# A nanobody against a SnoaL-like protein, edit by edit

We start with a 125-residue nanobody modelled against a SnoaL-like domain-containing protein from the Terrabacteria group, its binding loops lying across a helix and the neighbouring strand and loops.

The target: MDIIQILRQDYQRFPDNQTYSIYASDVFFQDPLNRFRGVERYKQMINFINTWFIAVKMDLHDIRQEGDTIKTEWTLSWNTPLPWKPRIAIPGWSELHLNPQGLIDSHIDYWNCSRLDVVKQHFGNR

The starting design: QVQLQESGGGLVQPGGSLRLSCAASGFLLSFYAMSWVRQAPGEGREWVSYILPLTGITYYADSVKGRFTIARDNVKNTLYLLMDSLKSDDTAVYYCARSSPFNFGPPDLGNLDVWGQGTQVTVSS

Folding the sequences together gives this model.
């Protein structure tokens, strides 16, 4: 199964049953909140989402490969476990770089909203 | 294994500066509200500062506002307390502690679920 089909399946079931074997052991990860190396730290992030985010939905809008870079466009949404259960959505995109062994060695997420917008979503809805 | 380890304490003169560090292992700091708490000899624990997940909005006790700065380095997974203009009243053991996720209110010491072992800060002439 090629890496694009693996990624489509992983996005469809996010955060469940992610395929960590397609990642280099020292993968670089960055998003607006996080910057780290190591697939074990990446697993800790996924485990946090699995534990605390309610009704997670990952909508994959586009995925394409341009040379050694895979680009995805998506919207991630979930309910935060607060008494009023706010529904949060982050539209974004990712750049995934493949090393010569065909493993993801860099995974960078970009948000089409600010960190402040994410906080405001917790309090601006009914 | 989830752990917090403080360092950087010591003896300083009044008016001096000190930087405390708190290295986290087994979890990512960015997901949790993180606090500094201190305990002076013979006294109860006193909240000093905390930093929220997501935005990184910071809060300070009135006794330290303008003098102390909490900061987070997500690459090193390390929390800092930068202390300036130190006074004898600041003498205490300083702890870093982790809140449960999504605790956005003022710190409740009973809701801090992981604590470091503490580092001594002594301010004396």
């Amino acid at each position: 199964m090629d890496i694009i089909q693996i990624l489509r399946q992983d996005y469809q079931r996010f955060p469940d049953n992610q395929t960590y074997s397609i990642y280099a052991s020292d993968v670089f990860f960055q998003d607006p909140l996080n910057r780290f190396r190591g697939v074990e730290r990446y697993k800790q992030m996924i485990n946090f989402i699995n534990t605390w985010f309610i009704a997670v939905k990952m909508d994959l809008h586009d995925i394409r490969q341009e040379g050694d870079t895979i680009k995805t466009e998506w919207t991630l949404s979930w309910n935060t476990p607060l008494p009023w259960k706010p529904r949060i959505a982050i539209p974004g995109w990712s750049e995934l770089h493949l090393n010569p062994q065909g493993l993801i060695d860099s995974h960078i997420d970009y948000w089409n909203c600010s960190r402040l917008d994410v906080v405001k979503q917790h309090f601006g809805n009914r | 294994q989830v752990q917090l380890q403080e360092s950087g304490g010591g003896l300083v003169q009044p008016g001096g500066s000190l930087r405390l560090s708190c290295a986290a292992s087994g979890f990512l700091l960015s997901f949790y509200a993180m606090s500094w708490v201190r305990q002076a000899p013979g006294e109860g624990r006193e909240w000093v500062s905390y930093i929220l997940p997501l935005t990184g909005i910071t809060y300070y006790a009135d006794s330290v506002k303008g003098r102390f700065t909490i900061a987070r380095d997500n690459v090193k997974n390390t929390l800092y307390l930068l202390m300036d203009s130190l006074k004898s009243d600041d003498t205490a053991v300083y702890y870093c502690a982790r809140s449960s996720p999504f605790n956005f209110g003022p710190p409740d010491l009973g809701n801090l679920d992981v604590w470091g072992q503490g580092t001594q800060v002594t301010v004396s002439s």

Numbering is sequential along each chain, not an antibody scheme. The binder's CDR1 covers target Phe36, Arg41, Met45 and Phe48, CDR2 reaches Leu33, and CDR3 meets Phe48, Trp52 and the loop from Thr80 to Leu82. All structures and binding changes here are computed predictions, not measurements.

## 1. Positions 28 and 54

We change leucine 28 to threonine and leucine 54 to methionine. Leu28, in CDR1, contacts target Phe36, Arg41 and Met45; Leu54, in CDR2, contacts target Leu33 and Val119. Predicted affinity falls, and we keep the starting design. No reliable pose emerges, so either edit could be responsible.

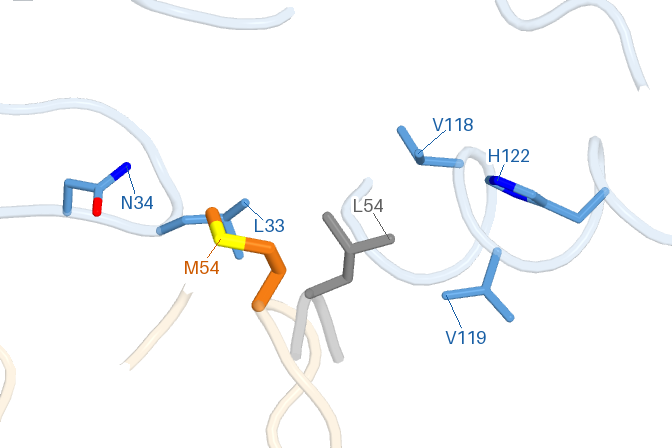
Leucine 54 to methionine, overlaid on the earlier pose, with the old side chain gray, the new orange, and target Leu33, Asn34, Val118, Val119 and His122 blue. Throughout, dashed lines are the polar contacts of just the one model drawn; a bond that most other predictions lack is treated as absent in the text.

## 2. Positions 33 and 100

Next come alanine 33 to asparagine in CDR1 and serine 100 to asparagine in CDR3. Neither old residue steadily touches the target. Predicted affinity rises sharply, and both edits carry forward.

Asn100 now rests against target Trp52, while Asn33 makes no lasting contact. Elsewhere, Leu28 trades target Phe36 for Gln44, Ser30 loses its hydrogen bond to target Asn34, and Leu54 loosens from target Leu33. The Trp52 contact plausibly helps, though this design cannot separate the edits.

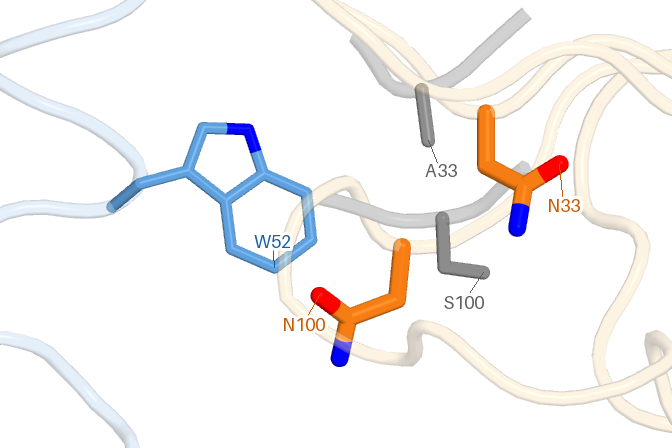
Serine 100 to asparagine and alanine 33 to asparagine, with target Trp52.

## 3. Positions 26 and 54

Now take glycine 26 to asparagine and leucine 54 to isoleucine. Gly26 grazes target Gln44, and Leu54 grazes target Leu33 and Asn34. The pair is predicted to improve binding, making this the best design so far. Asn26 stays peripheral, while Ile54 settles against target Leu33. Its branching may fit better there, but neither edit is tested alone.

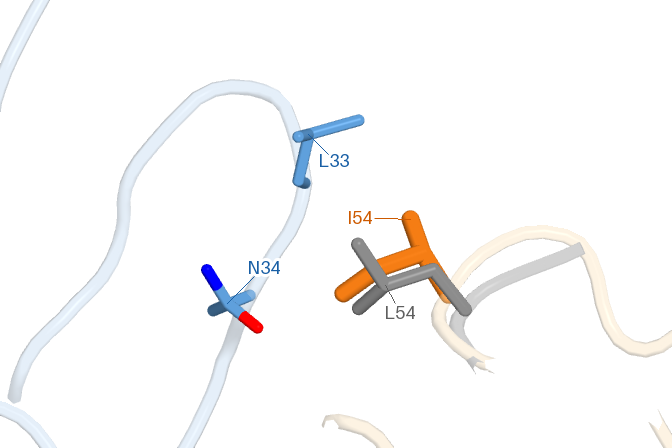
Leucine 54 to isoleucine, with target Leu33 and Asn34.

## 4. Positions 26 and 100

We pair asparagine 26 to glycine, at the fringe of target Gln44, with asparagine 100 to alanine, against target Trp52. The design comes out behind in the prediction. Ala100 loses that contact, probably because it is too short, and CDR1 shifts its contacts from target Arg41 and Gln44 toward Leu33.

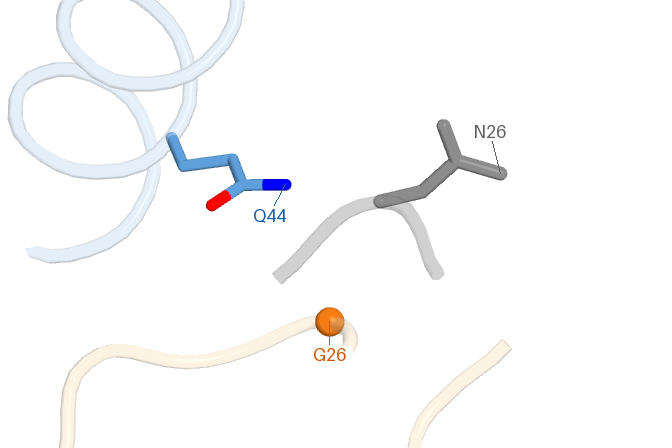
Asparagine 26 to glycine, with target Gln44.

## 5. Position 28

What about leucine 28 to histidine? The leucine lies against target Arg41, Gln44 and Met45. Predicted affinity is far lower, with no dependable pose. A polar ring probably cannot replace leucine against methionine and the carbon stretches of its neighbours.

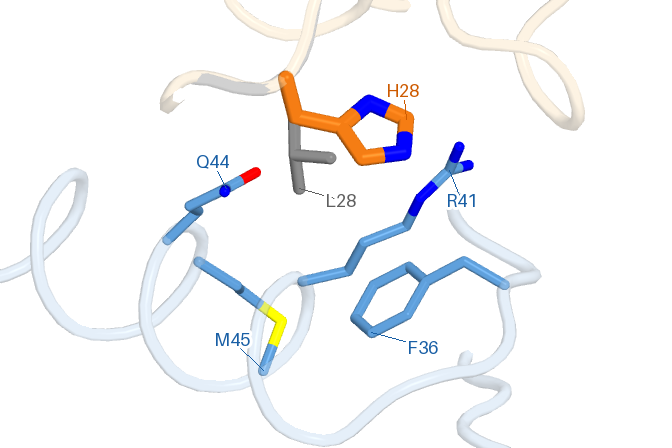
Leucine 28 to histidine, overlaid on the earlier pose, with target Phe36, Arg41, Gln44 and Met45.

## 6. Positions 27 and 101

Here we change phenylalanine 27 to isoleucine and proline 101 to valine. Phe27 brushes target Gln44, while Pro101 sits against target Phe48 and Trp52. The edits are predicted to destabilize the complex severely, and its pose is uncertain. Losing proline's fit against those aromatic rings is one possible cause.

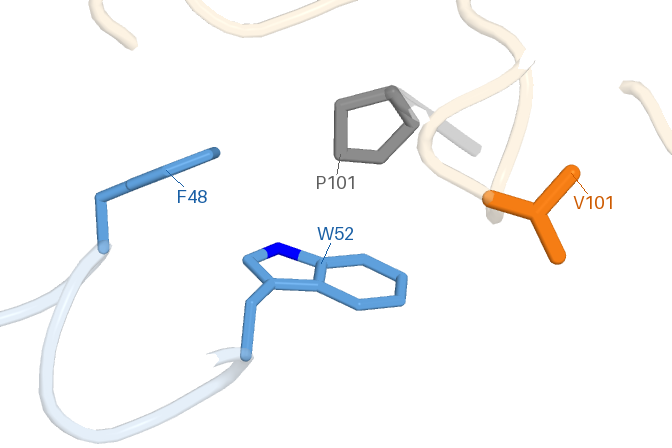
Proline 101 to valine, overlaid on the earlier pose, with target Phe48 and Trp52.

## 7. Position 32

Consider tyrosine 32 to leucine. This CDR1 tyrosine contacts target Phe48 and Trp52 and hydrogen-bonds to the latter. Predicted affinity falls steeply. Leu32 holds no steady contact, and Leu28 slips off target Arg41 and Gln44. Hydrophobicity alone seems insufficient without tyrosine's reach and hydroxyl.

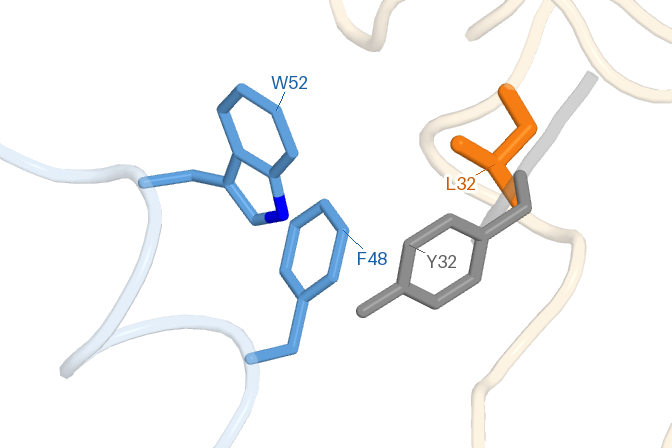
Tyrosine 32 to leucine, with target Phe48 and Trp52.

## 8. Position 100

We change asparagine 100 to tryptophan, where the binder meets target Trp52. This is predicted to impair binding. The nanobody adopts a different pose, with Trp100 against target Arg41 and Gln44, suggesting that the large ring does not fit the original site.

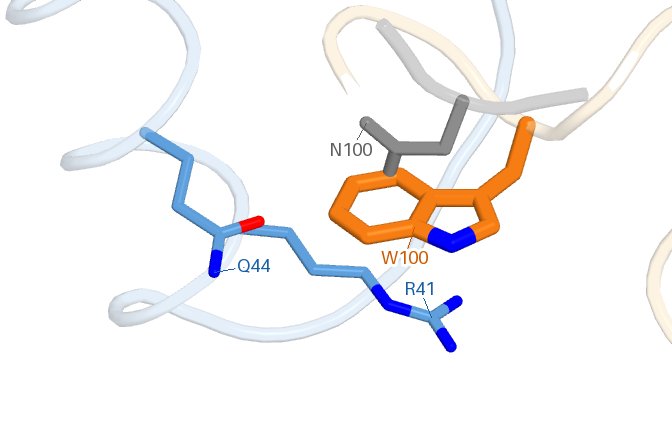
Asparagine 100 to tryptophan, with the old binder overlaid on the new pose beside target Arg41 and Gln44.

## 9. Positions 27 and 102

Next are phenylalanine 27 to leucine and phenylalanine 102 to asparagine. Phe27 skims target Gln44; Phe102, in CDR3, nestles among target Trp52, Phe53, Thr80 and Pro81. The design comes out far behind in the prediction, without a trustworthy pose. A small amide probably suits that largely nonpolar patch poorly.

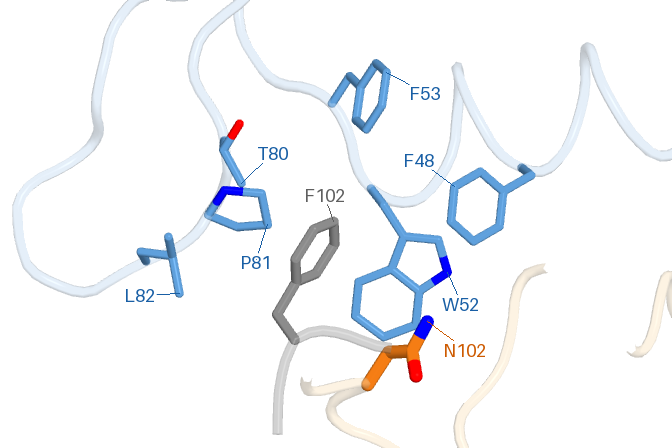
Phenylalanine 102 to asparagine, overlaid on the earlier pose, near target Trp52, Phe53, Thr80 and Pro81.

## 10. Positions 54 and 102

We combine isoleucine 54 to tyrosine, against target Leu33, with phenylalanine 102 to leucine, in the patch around target Trp52 and Pro81. Predicted affinity is much lower, and the binder's placement is unclear. Tyrosine may crowd its site, leucine may underfill its own, or both.

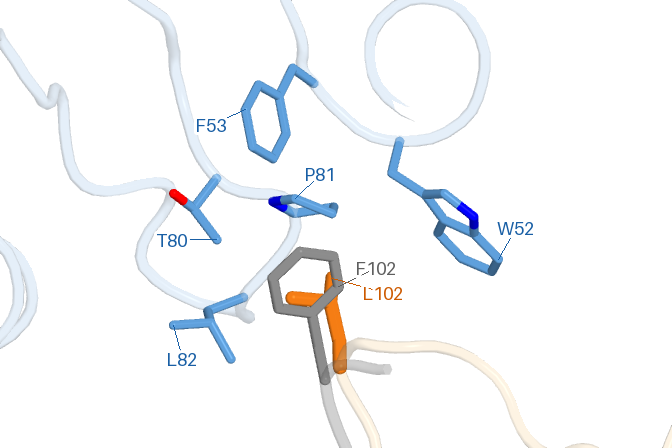
Phenylalanine 102 to leucine, overlaid on the earlier pose, near target Trp52, Phe53, Thr80 and Pro81.

## 11. Positions 26 and 102

Now come asparagine 26 to alanine, near target Gln44, and phenylalanine 102 to methionine, in that same Trp52 patch. Together they are predicted to impair binding greatly, and no convincing pose results. Flexible methionine may be a poor substitute for a flat ring, though the alanine could contribute.

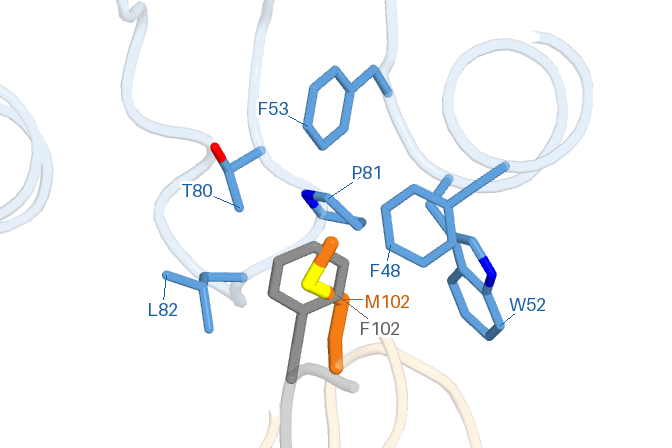
Phenylalanine 102 to methionine, overlaid on the earlier pose, near target Trp52, Phe53, Thr80 and Pro81.

## 12. Position 100

We take asparagine 100 to alanine alone, at its contact with target Trp52. Predicted affinity falls sharply. That contact disappears and the pose shifts, with Leu28 leaving target Arg41 and Gln44 and binder Phe104 reaching target Val119. Asparagine apparently helps hold the whole arrangement.

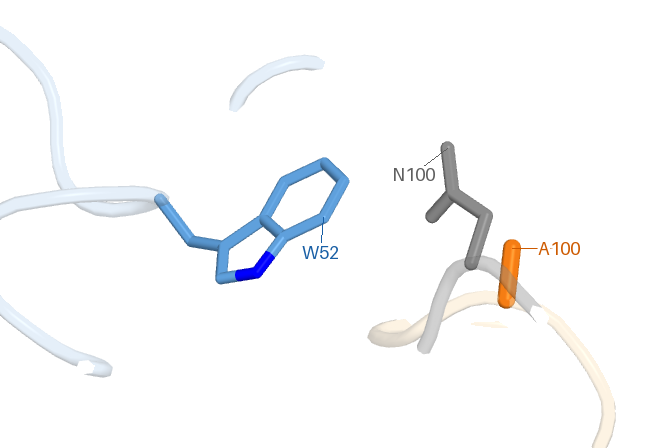
Asparagine 100 to alanine, with target Trp52.

## 13. Positions 27 and 32

This design changes phenylalanine 27 to glutamine, beside target Gln44, and tyrosine 32 to methionine, against target Phe48 and Trp52. It is predicted to destabilize the complex strongly. In a shifted pose, Gln27 has no stable partner, and Met32 keeps target Phe48 but loses Trp52 and the hydrogen bond. That loss is the likelier cause.

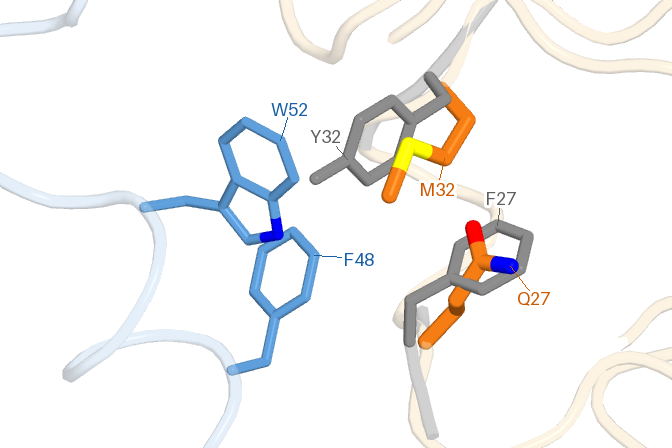
Tyrosine 32 to methionine and phenylalanine 27 to glutamine, with the old binder overlaid on the new pose beside target Phe48 and Trp52.

## 14. Positions 27 and 101

We try phenylalanine 27 to threonine, near target Gln44, with proline 101 to leucine, against target Phe48 and Trp52. Predicted affinity is far lower, and the pose is unresolved. Proline's rigid backbone may shape CDR3, although losing the ring at 27 could also matter.

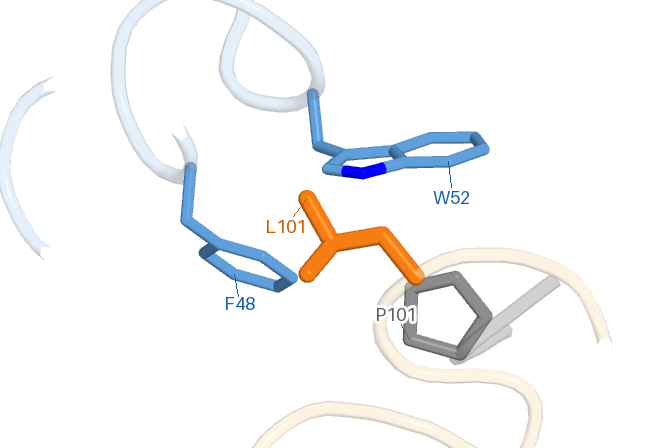
Proline 101 to leucine, overlaid on the earlier pose, with target Phe48 and Trp52.

## 15. Positions 31 and 101

Next are phenylalanine 31 to tryptophan and proline 101 to glutamine. Phe31, in CDR1, contacts target Asn34, Met45 and Phe48; Pro101 contacts target Phe48 and Trp52. The pair comes out far behind in the prediction. With no credible pose, we have no contacts to explain why.

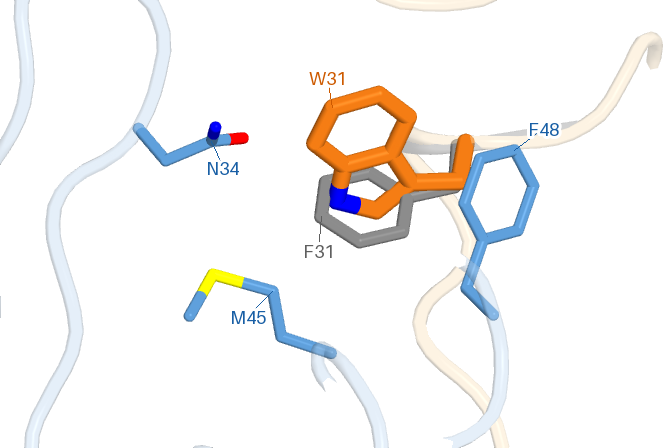
Phenylalanine 31 to tryptophan, overlaid on the earlier pose, with target Asn34, Met45 and Phe48.

## 16. Position 100

Back beside target Trp52, we change asparagine 100 to tyrosine. Predicted affinity is lower. The binder docks differently, with Tyr100 against target Arg41. As with tryptophan, bulk is the likely problem.

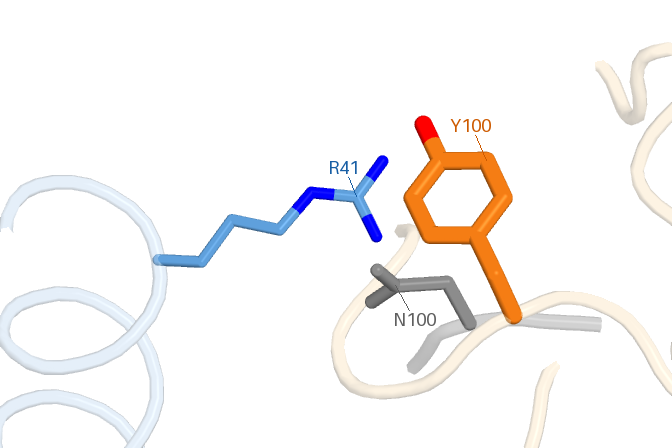
Asparagine 100 to tyrosine, with the old binder overlaid on the new pose beside target Arg41.

## 17. Position 101

Now proline 101 to glutamine stands alone, at the contact with target Phe48 and Trp52. It is predicted to impair binding severely, leaving no reliable pose. This edit therefore suffices for a large loss, probably by removing a compact, rigid ring. The effect of tryptophan at binder position 31 remains unknown.

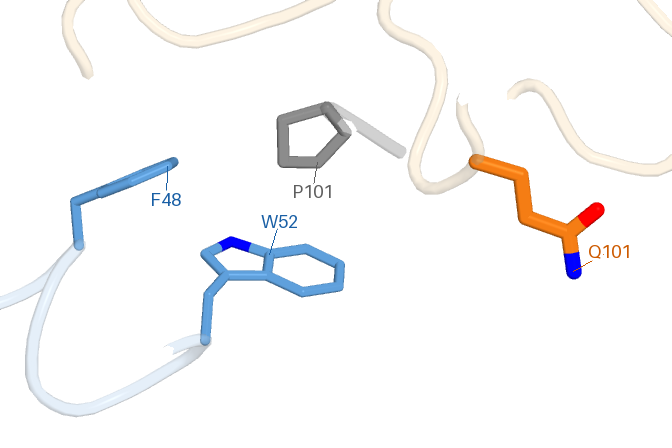
Proline 101 to glutamine, overlaid on the earlier pose, with target Phe48 and Trp52.

## 18. Position 112

We change leucine 112 to alanine, at a CDR3 position without steady target contact. Predicted affinity rises over the best design so far, and the edit stays. Ala112 makes no steady contact either, so the contacts do not explain the gain.

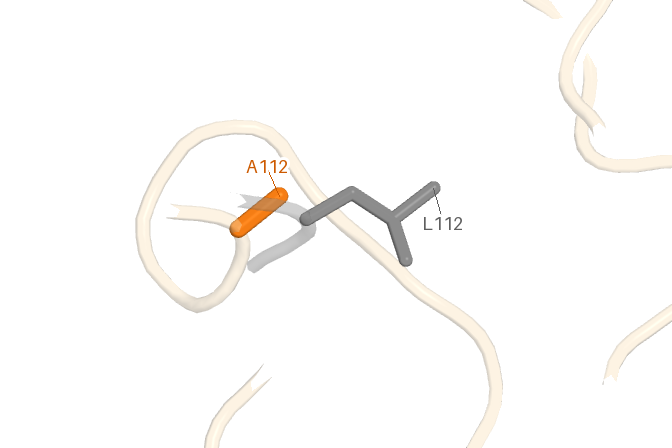
Leucine 112 to alanine, with no target residue close enough to draw.

## What this target wants

Design 18 is the overall best, with predicted affinity far above the start and a confidently modelled interface. It carries Asn26, Asn33, Ile54, Asn100 and Ala112.

Its sequence: QVQLQESGGGLVQPGGSLRLSCAASNFLLSFYNMSWVRQAPGEGREWVSYILPITGITYYADSVKGRFTIARDNVKNTLYLLMDSLKSDDTAVYYCARSNPFNFGPPDLGNADVWGQGTQVTVSS

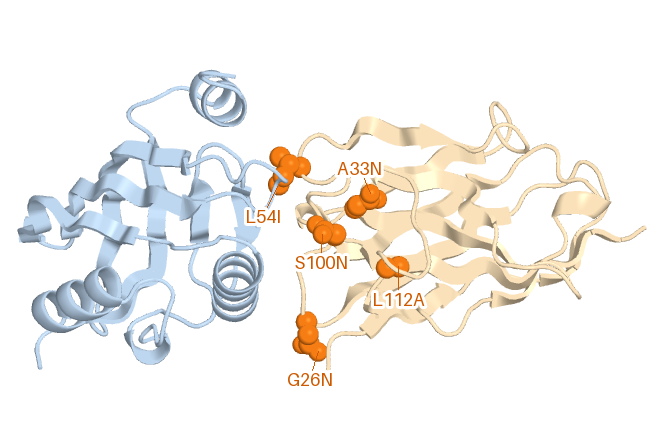
The final complex, with the target pale blue, the binder pale orange, and side chains that differ from the start as orange spheres.

The predictions favor a binder that closely covers the target helix from Arg41 to Trp52. In CDR1, that means aliphatic Leu28 against target Arg41, Gln44 and Met45, Phe31 against target Met45 and Phe48, and Tyr32 offering target Trp52 both a ring and a hydrogen bond. Framework Asn74 and Val75 add backbone hydrogen bonds to target Arg41.

In CDR3, they favor a medium-sized amide at 100 and proline at 101, both against target Trp52, and alanine over leucine at 112. Phenylalanine appears preferred at 102, though it is only ever replaced alongside another edit. They argue against polar replacements at 28, nonaromatic ones at 32 or 102, alanine or large rings at 100, and giving up the proline at 101.